Researcher: The target is an EF-hand domain-containing protein from Owenia fusiformis: MTGNAQDIPSEKKLRDFPITWLRKNLTIIIAHDIDHDGYPGYNDFMTIAQRLIKHGNVKGKAADDVIEFFRSYAKPPKDGARSEIMGKRSLGEFVTAAWKAEHNPGVIDLLRSKYSRMFKIFDLDSSGYITFDEYLVFWRVYDLDLRFAKMQFDYMDTDGDGKISEEEFVNAAVDYYTSLDADTPNRFYGPLINY

The starting nanobody, numbered sequentially like the target, is: QVQLVESGGGLVQAGGSLRLSCAASGYIDSILRIGWFRQAPGKEREGVAAMDWDDDDTLYADSVKGRFTISRDKGKNTVYLQMDSLKPEDTATYYCAAEVAQGSFWYTLQWGQGTQVTVSS

Computed backbone of the complex, before any changes:
Amino acid sequence: MTGNAQDIPSEKKLRDFPITWLRKNLTIIIAHDIDHDGYPGYNDFMTIAQRLIKHGNVKGKAADDVIEFFRSYAKPPKDGARSEIMGKRSLGEFVTAAWKAEHNPGVIDLLRSKYSRMFKIFDLDSSGYITFDEYLVFWRVYDLDLRFAKMQFDYMDTDGDGKISEEEFVNAAVDYYTSLDADTPNRFYGPLINY
Amino acid sequence: QVQLVESGGGLVQAGGSLRLSCAASGYIDSILRIGWFRQAPGKEREGVAAMDWDDDDTLYADSVKGRFTISRDKGKNTVYLQMDSLKPEDTATYYCAAEVAQGSFWYTLQWGQGTQVTVSS
């Protein structure tokens, strides 16, 4: 299922990655690059949080939780300082980082935890499920083409009950990041960009 | 996950040299970059030198260029900081840090426990 970590090349070019996997990972990066500077950064994550609060009509402590969730991606580690020496990344370096992360089982557990937290944020009524109306908030937040939202919702709704469980949401997210299946219908961040 | 253990610190006269070592273990294939930071008393932690784990590209702070050299023994998963022409202002606790991938644009920094370098005048 996951590949061997020894297969991660240090100088792998974008064309050396499996094409559908590459398109999915480029789509993730583009969805998070709100200001289109080629680099998802602090301002991008704060814009995502602001959109979620607006489109989800989120108020009070719940809004604070949304802000803190997205701020945690830009916050430096405790006791550490951010340094230009640890550096900025090109698009190819972002893709290589994704490849390395996905072949480390400890990192996969962290990814699952992050999307479990994201599920709870988008479960606006705290029902334990995401309805289609709540799911549309996710698509608005990332500025995804809403015409395709129902198709992805139905793909994730494996028992056909009209709502998404935490397990369904997290499994779809992890599968989107990690699967090498060229024929996958998974469009967690909307239609795949052309490459 | 990734563990980092520094060694090689000590007391040295101005103009002298020291070589710091940082041994990496655990899930080291997830390391993107590894490097050295330092923190003098009362000051913020600052980057000193770093290198790409896979391809030896290096970066240096302006204050240490030409005096410090970062290098790696790929067979031992060990990164070195050769510090030459040491000055009293180089006195600090030196920390090894690794940038550990968590996704395309997510990472954490893993830190060693630090090693003291004291440069006497």

Modeller: Every structure and outcome here is predicted, and none comes from binding measurements.

Researcher: The first variant combines L32P in CDR1, where leucine touches target Ala97, with A98V in CDR3, where alanine has no steady partner. True or false: predicted binding changes very little.

Modeller: False; it deteriorates sharply, and no reliable pose emerges. Proline may distort CDR1, or valine may crowd the base of CDR3.

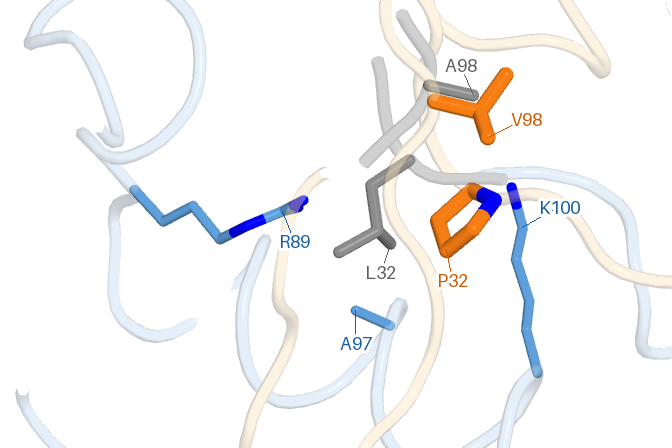
L32P and A98V near target Arg89, Ala97 and Lys100, with old side chains gray, new ones orange and target residues blue. In every panel, a dashed line is a polar contact in that particular model; the discussion ignores those that don't recur across predictions.

Researcher: In CDR3, Ser104 rests against target Ile29 and Phe94. Following S104P, how does binding compare with the start?

Modeller: It is predicted to be better, making this the baseline. Pro104 meets target Ala98 and Tyr177, and its ring probably suits this hydrophobic patch while stiffening the loop.

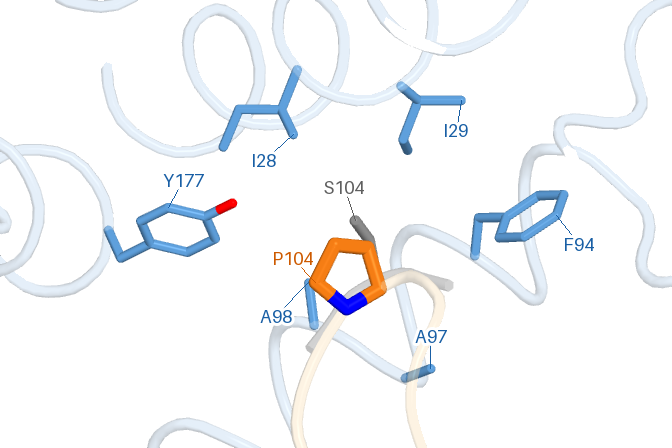
S104P among target Ile29, Phe94, Ala98 and Tyr177.

Researcher: Binder Leu59 touches target Ile85, while binder Phe105 nestles among target Ile28, Ile29, His32, Pro40, Phe45 and Phe94. After L59Y and F105V, does the binder attach better?

Modeller: No, it is predicted to attach less well. The pose shifts; tyrosine keeps target Ile85, but valine loses target Phe94. Valine may underfill the pocket, though neither mutation is isolated.

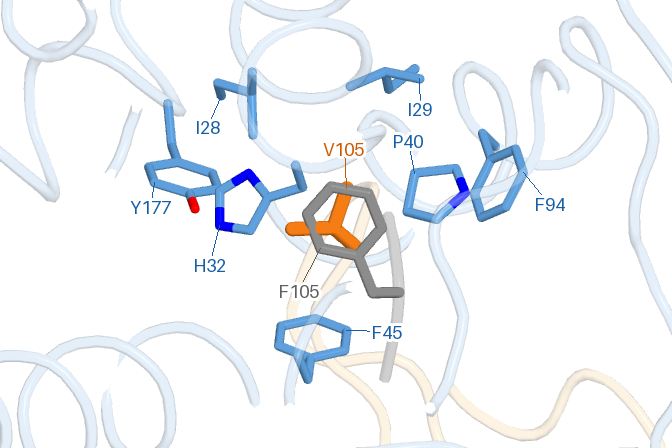
F105V among target Ile28, His32, Phe45 and Phe94.

Researcher: Asp55 in CDR2 has no stable target contact. What would you expect D55T to do to binding strength?

Modeller: Probably nothing, so the baseline stands. Threonine reaches target Ser10, a contact apparently too minor to matter.

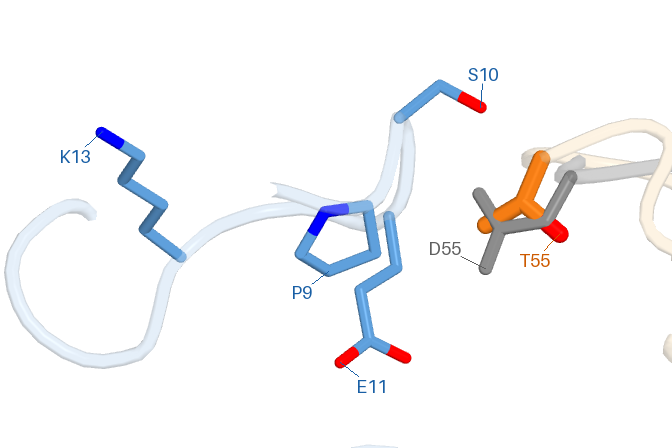
D55T near target Pro9, Ser10 and Glu11.

Researcher: Binder Pro104 touches target Ala98 and Tyr177, and binder Trp106 lies against target Tyr73, Lys114 and Tyr177. Do P104L and W106T weaken or strengthen the grip?

Modeller: Neither; the predicted grip is essentially unchanged, and the pair is dropped. Leucine contacts target Ile28, Ile29, Phe94 and Ala98, while threonine only grazes target Tyr73 and Lys114. Gained and lost packing may cancel.

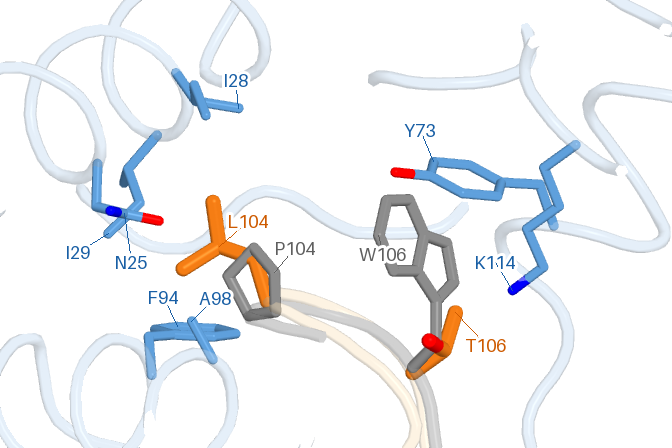
P104L and W106T near target Ile28, Tyr73, Phe94 and Lys114.

Researcher: Target Glu93 forms a salt bridge with binder Arg33 but also sits near the like-charged binder Asp52. True or false: R33Y with D52N changes binding very little.

Modeller: False; predicted binding improves, and both join the baseline. Tyrosine hydrogen-bonds to target Glu93 and leans on target Met86, while asparagine brushes target Ser10. Aromatic packing, relief of charge repulsion or both could explain it.

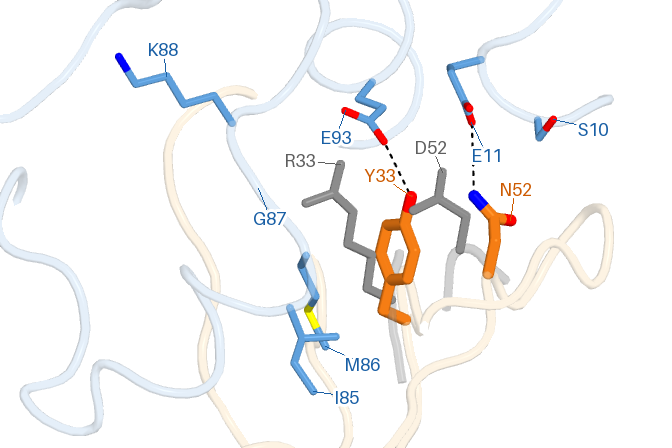
R33Y and D52N near target Ser10, Met86 and Glu93.

Researcher: In CDR3, Glu99 forms salt bridges with target Arg82 and Arg89, and binder Tyr107 rests against both. Following E99D and Y107W, how does binding compare with the baseline?

Modeller: It is predicted to be worse, in a different pose. Aspartate pairs with target Lys114, and tryptophan meets target Ala101. The shorter acid or the bulkier ring may fit poorly beside the arginines.

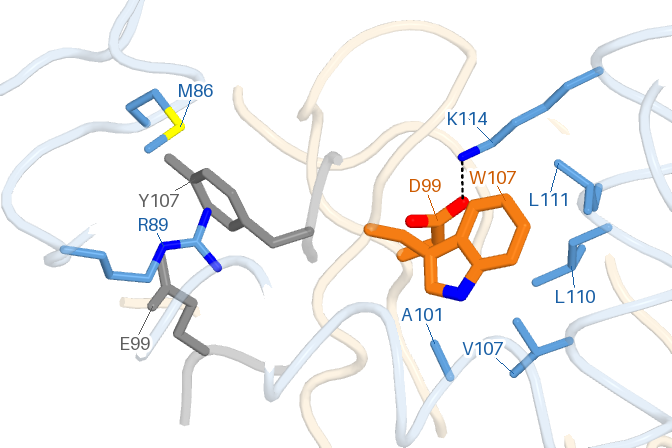
E99D and Y107W with target Arg89, Ala101 and Lys114.

Researcher: Binder Asp29 hydrogen-bonds to target Gln6, and binder Gly103 skims target Ala97, Ala98 and Ala101. After D29S and G103L, does the binder attach better?

Modeller: No, predicted attachment is about as before, so neither is kept. Serine only brushes target Lys100, and leucine reaches target Leu110 and Leu111, while binder Trp106 loses target Lys114. This may be an even trade.

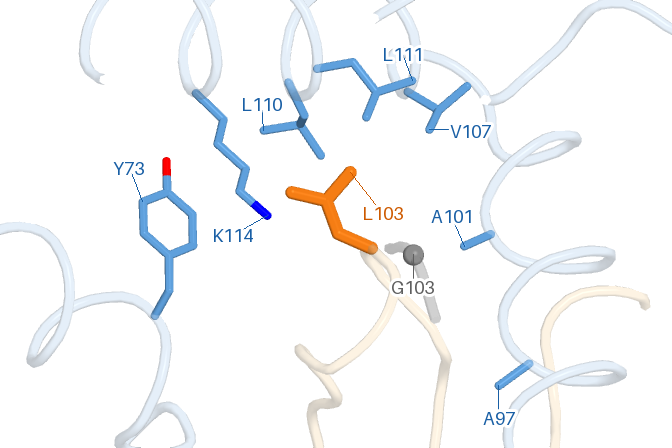
G103L near target Leu110, Leu111 and Lys114.

Researcher: With binder Gly103 still skimming those alanines and binder Pro104 against target Ala98 and Tyr177, what would you expect from G103A plus P104L?

Modeller: Weaker predicted binding. Alanine grazes target Ala101, and leucine retains only target Tyr177. The glycine-proline pair may favor a turn that the replacements adopt less readily.

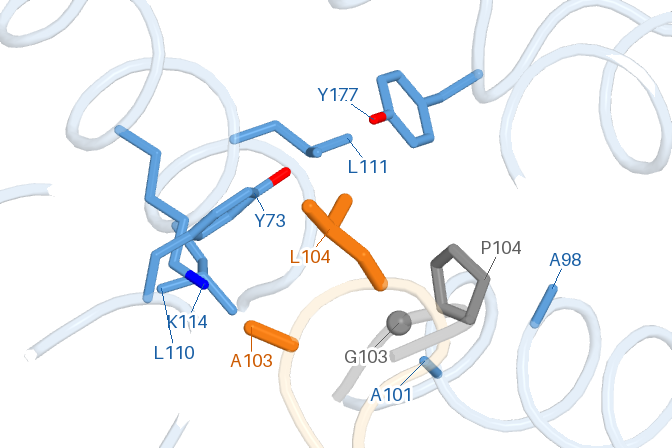
G103A and P104L near target Ala98, Ala101 and Tyr177.

Researcher: Binder Asp55 now hydrogen-bonds to target Ser10, and binder Trp106 still contacts target Tyr73, Lys114 and Tyr177. Do D55T and W106R weaken or strengthen the grip?

Modeller: They strengthen the predicted grip, and both enter the baseline. Threonine just reaches target Ser10, while arginine hydrogen-bonds to the backbone of target Tyr73 and Lys75. New hydrogen bonds also link binder Pro104 to target Arg89, and binder Leu109 and Trp111 to target Asp79. Since D55T alone is neutral on an earlier baseline, arginine's long reach and hydrogen-bond donors are the likelier cause.

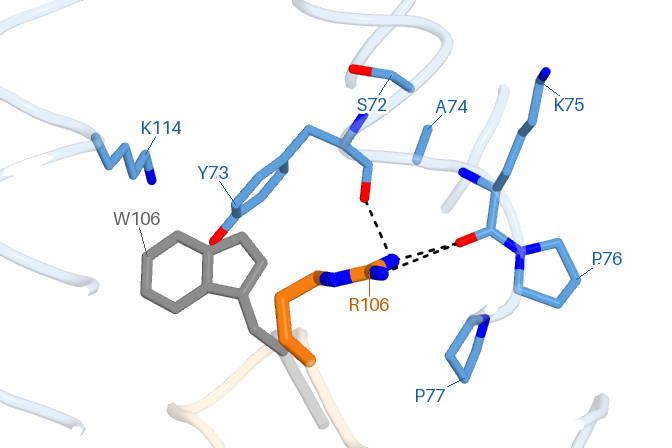
W106R beside target Tyr73, Lys75 and Lys114.

Researcher: Ser30 in CDR1 lightly touches target Lys100 and Asn104. True or false: S30N changes binding very little.

Modeller: False; predicted binding deteriorates greatly. Asparagine gains a hydrogen bond to target Asn104, but binder Pro104 loses its bond to target Arg89, and some packing against target Met86 and Ala101 disappears. The larger side chain may unsettle the fit, though the contacts hardly explain so large a drop.

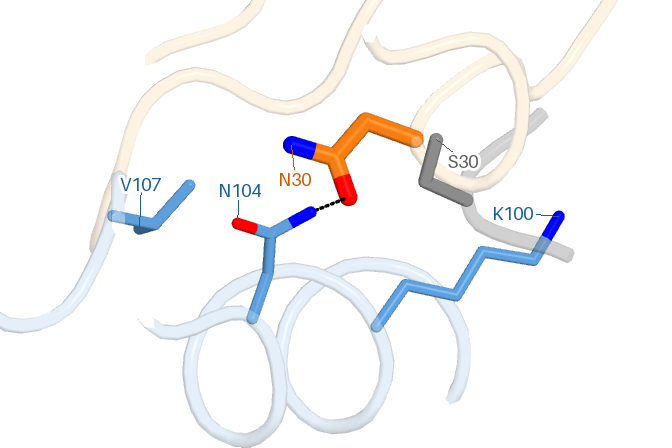
S30N near target Lys100, Asn104 and Val107.

Researcher: Binder Asp54 forms a salt bridge with target Lys100, and binder Arg106 holds the target backbone. Following D54Y and R106S, how does binding compare with the baseline?

Modeller: It is predicted to be far worse. Tyrosine lies against target Thr96, and serine finds no steady partner. Losing the salt bridge and the backbone bonds could both contribute.

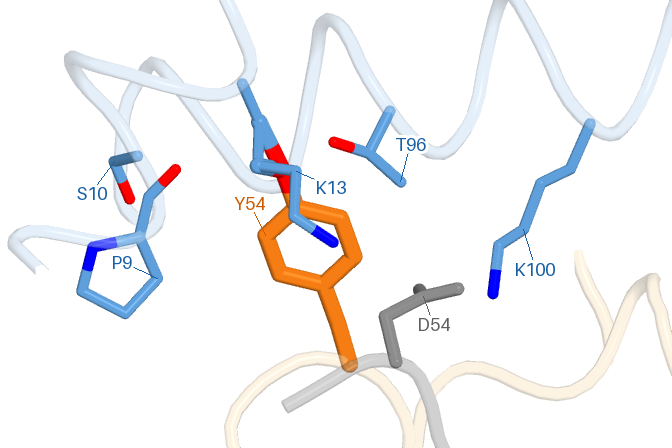
D54Y near target Thr96 and Lys100.

Researcher: Binder Gly103 now grazes target Arg89 as well as the alanines. After G103L alone, does the binder attach better?

Modeller: No, it is predicted to attach less well. Leucine again reaches target Leu110 and Leu111, but binder Pro104 and Arg106 lose their hydrogen bonds to target Arg89 and Lys75, respectively. The earlier baseline lacks those bonds, which may be why it tolerates this bulk alongside D29S.

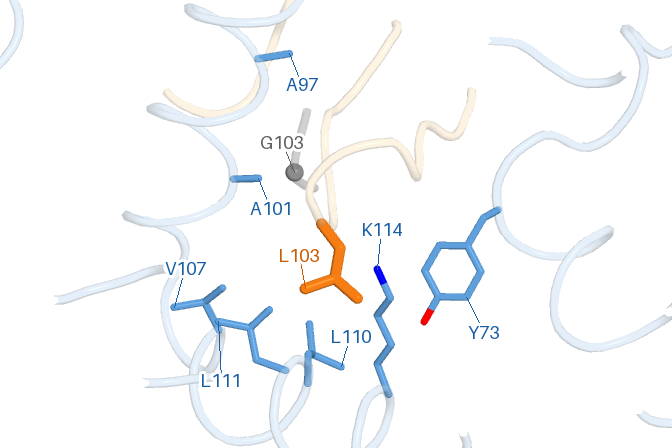
G103L near target Ala97, Ala101, Leu110 and Leu111.

Researcher: Binder Thr58 has no steady contact, while binder Tyr107 lies against target Pro77, Ala81 and Arg82, hydrogen-bonding to that arginine's backbone. What would you expect T58N with Y107S to do to binding?

Modeller: Weaken it greatly, by prediction. The binder adopts another pose, with serine bonded to target Lys114 and asparagine making no lasting contact. The lost ring plausibly anchors the loop, although T58N could share the blame.

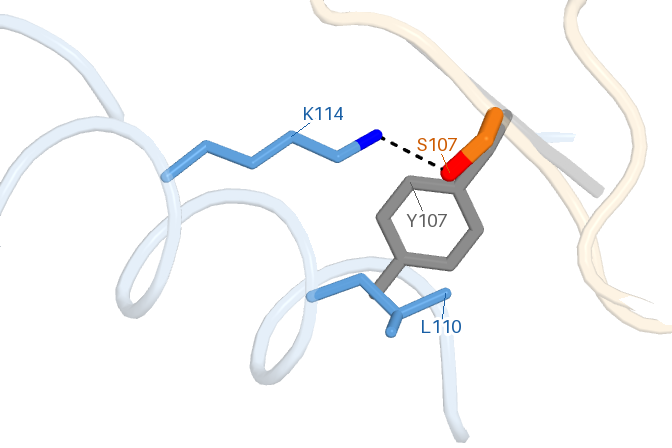
Y107S near target Leu110 and Lys114, with the old binder laid onto the new pose.

Researcher: In CDR2, Asp54 still pairs with target Lys100. Does D54T weaken or strengthen the grip?

Modeller: It weakens the predicted grip. Threonine hydrogen-bonds to the same lysine but cannot form a salt bridge. Both neutral replacements here accompany a decline, suggesting that the charge matters.

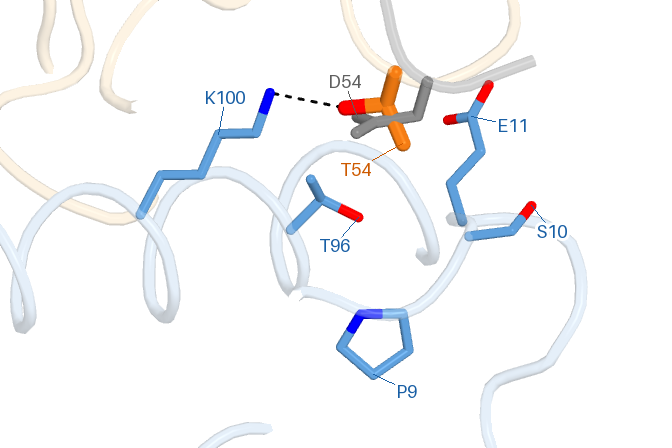
D54T near target Ser10, Thr96 and Lys100.

Researcher: Which design is best overall?

Modeller: The one carrying R33Y, D52N, D55T, S104P and W106R, which has a confidently modelled interface and is predicted to bind far better than the start: QVQLVESGGGLVQAGGSLRLSCAASGYIDSILYIGWFRQAPGKEREGVAAMNWDTDDTLYADSVKGRFTISRDKGKNTVYLQMDSLKPEDTATYYCAAEVAQGPFRYTLQWGQGTQVTVSS

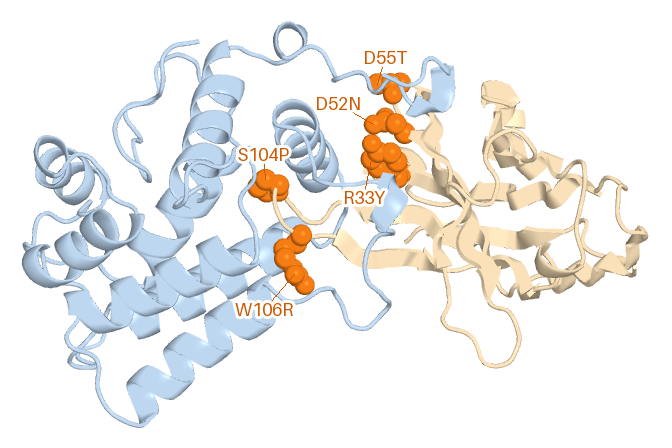
The final complex, with the target pale blue, the binder pale orange and mutated side chains as orange spheres.

Researcher: What does this target want from a binder?

Modeller: The predictions favor a CDR3 with Gly103 and Pro104 leading into Phe105, whose ring fills a hydrophobic pocket. Binder Arg106 and Tyr107 hydrogen-bond to the target backbone, and binder Glu99 pairs with target Arg82 and Arg89. Elsewhere on the binder, they favor an acid at 54 facing target Lys100, and Tyr33 with a neutral residue at 52 around target Glu93. Several of these preferences rest on paired mutations.

They disfavor enlarging binder Ser30, adding bulk at Gly103 in the final loop, or neutralizing Asp54. Variants that shrink binder Phe105, Arg106 or Tyr107 also fare poorly, as do L32P with A98V and E99D with Y107W.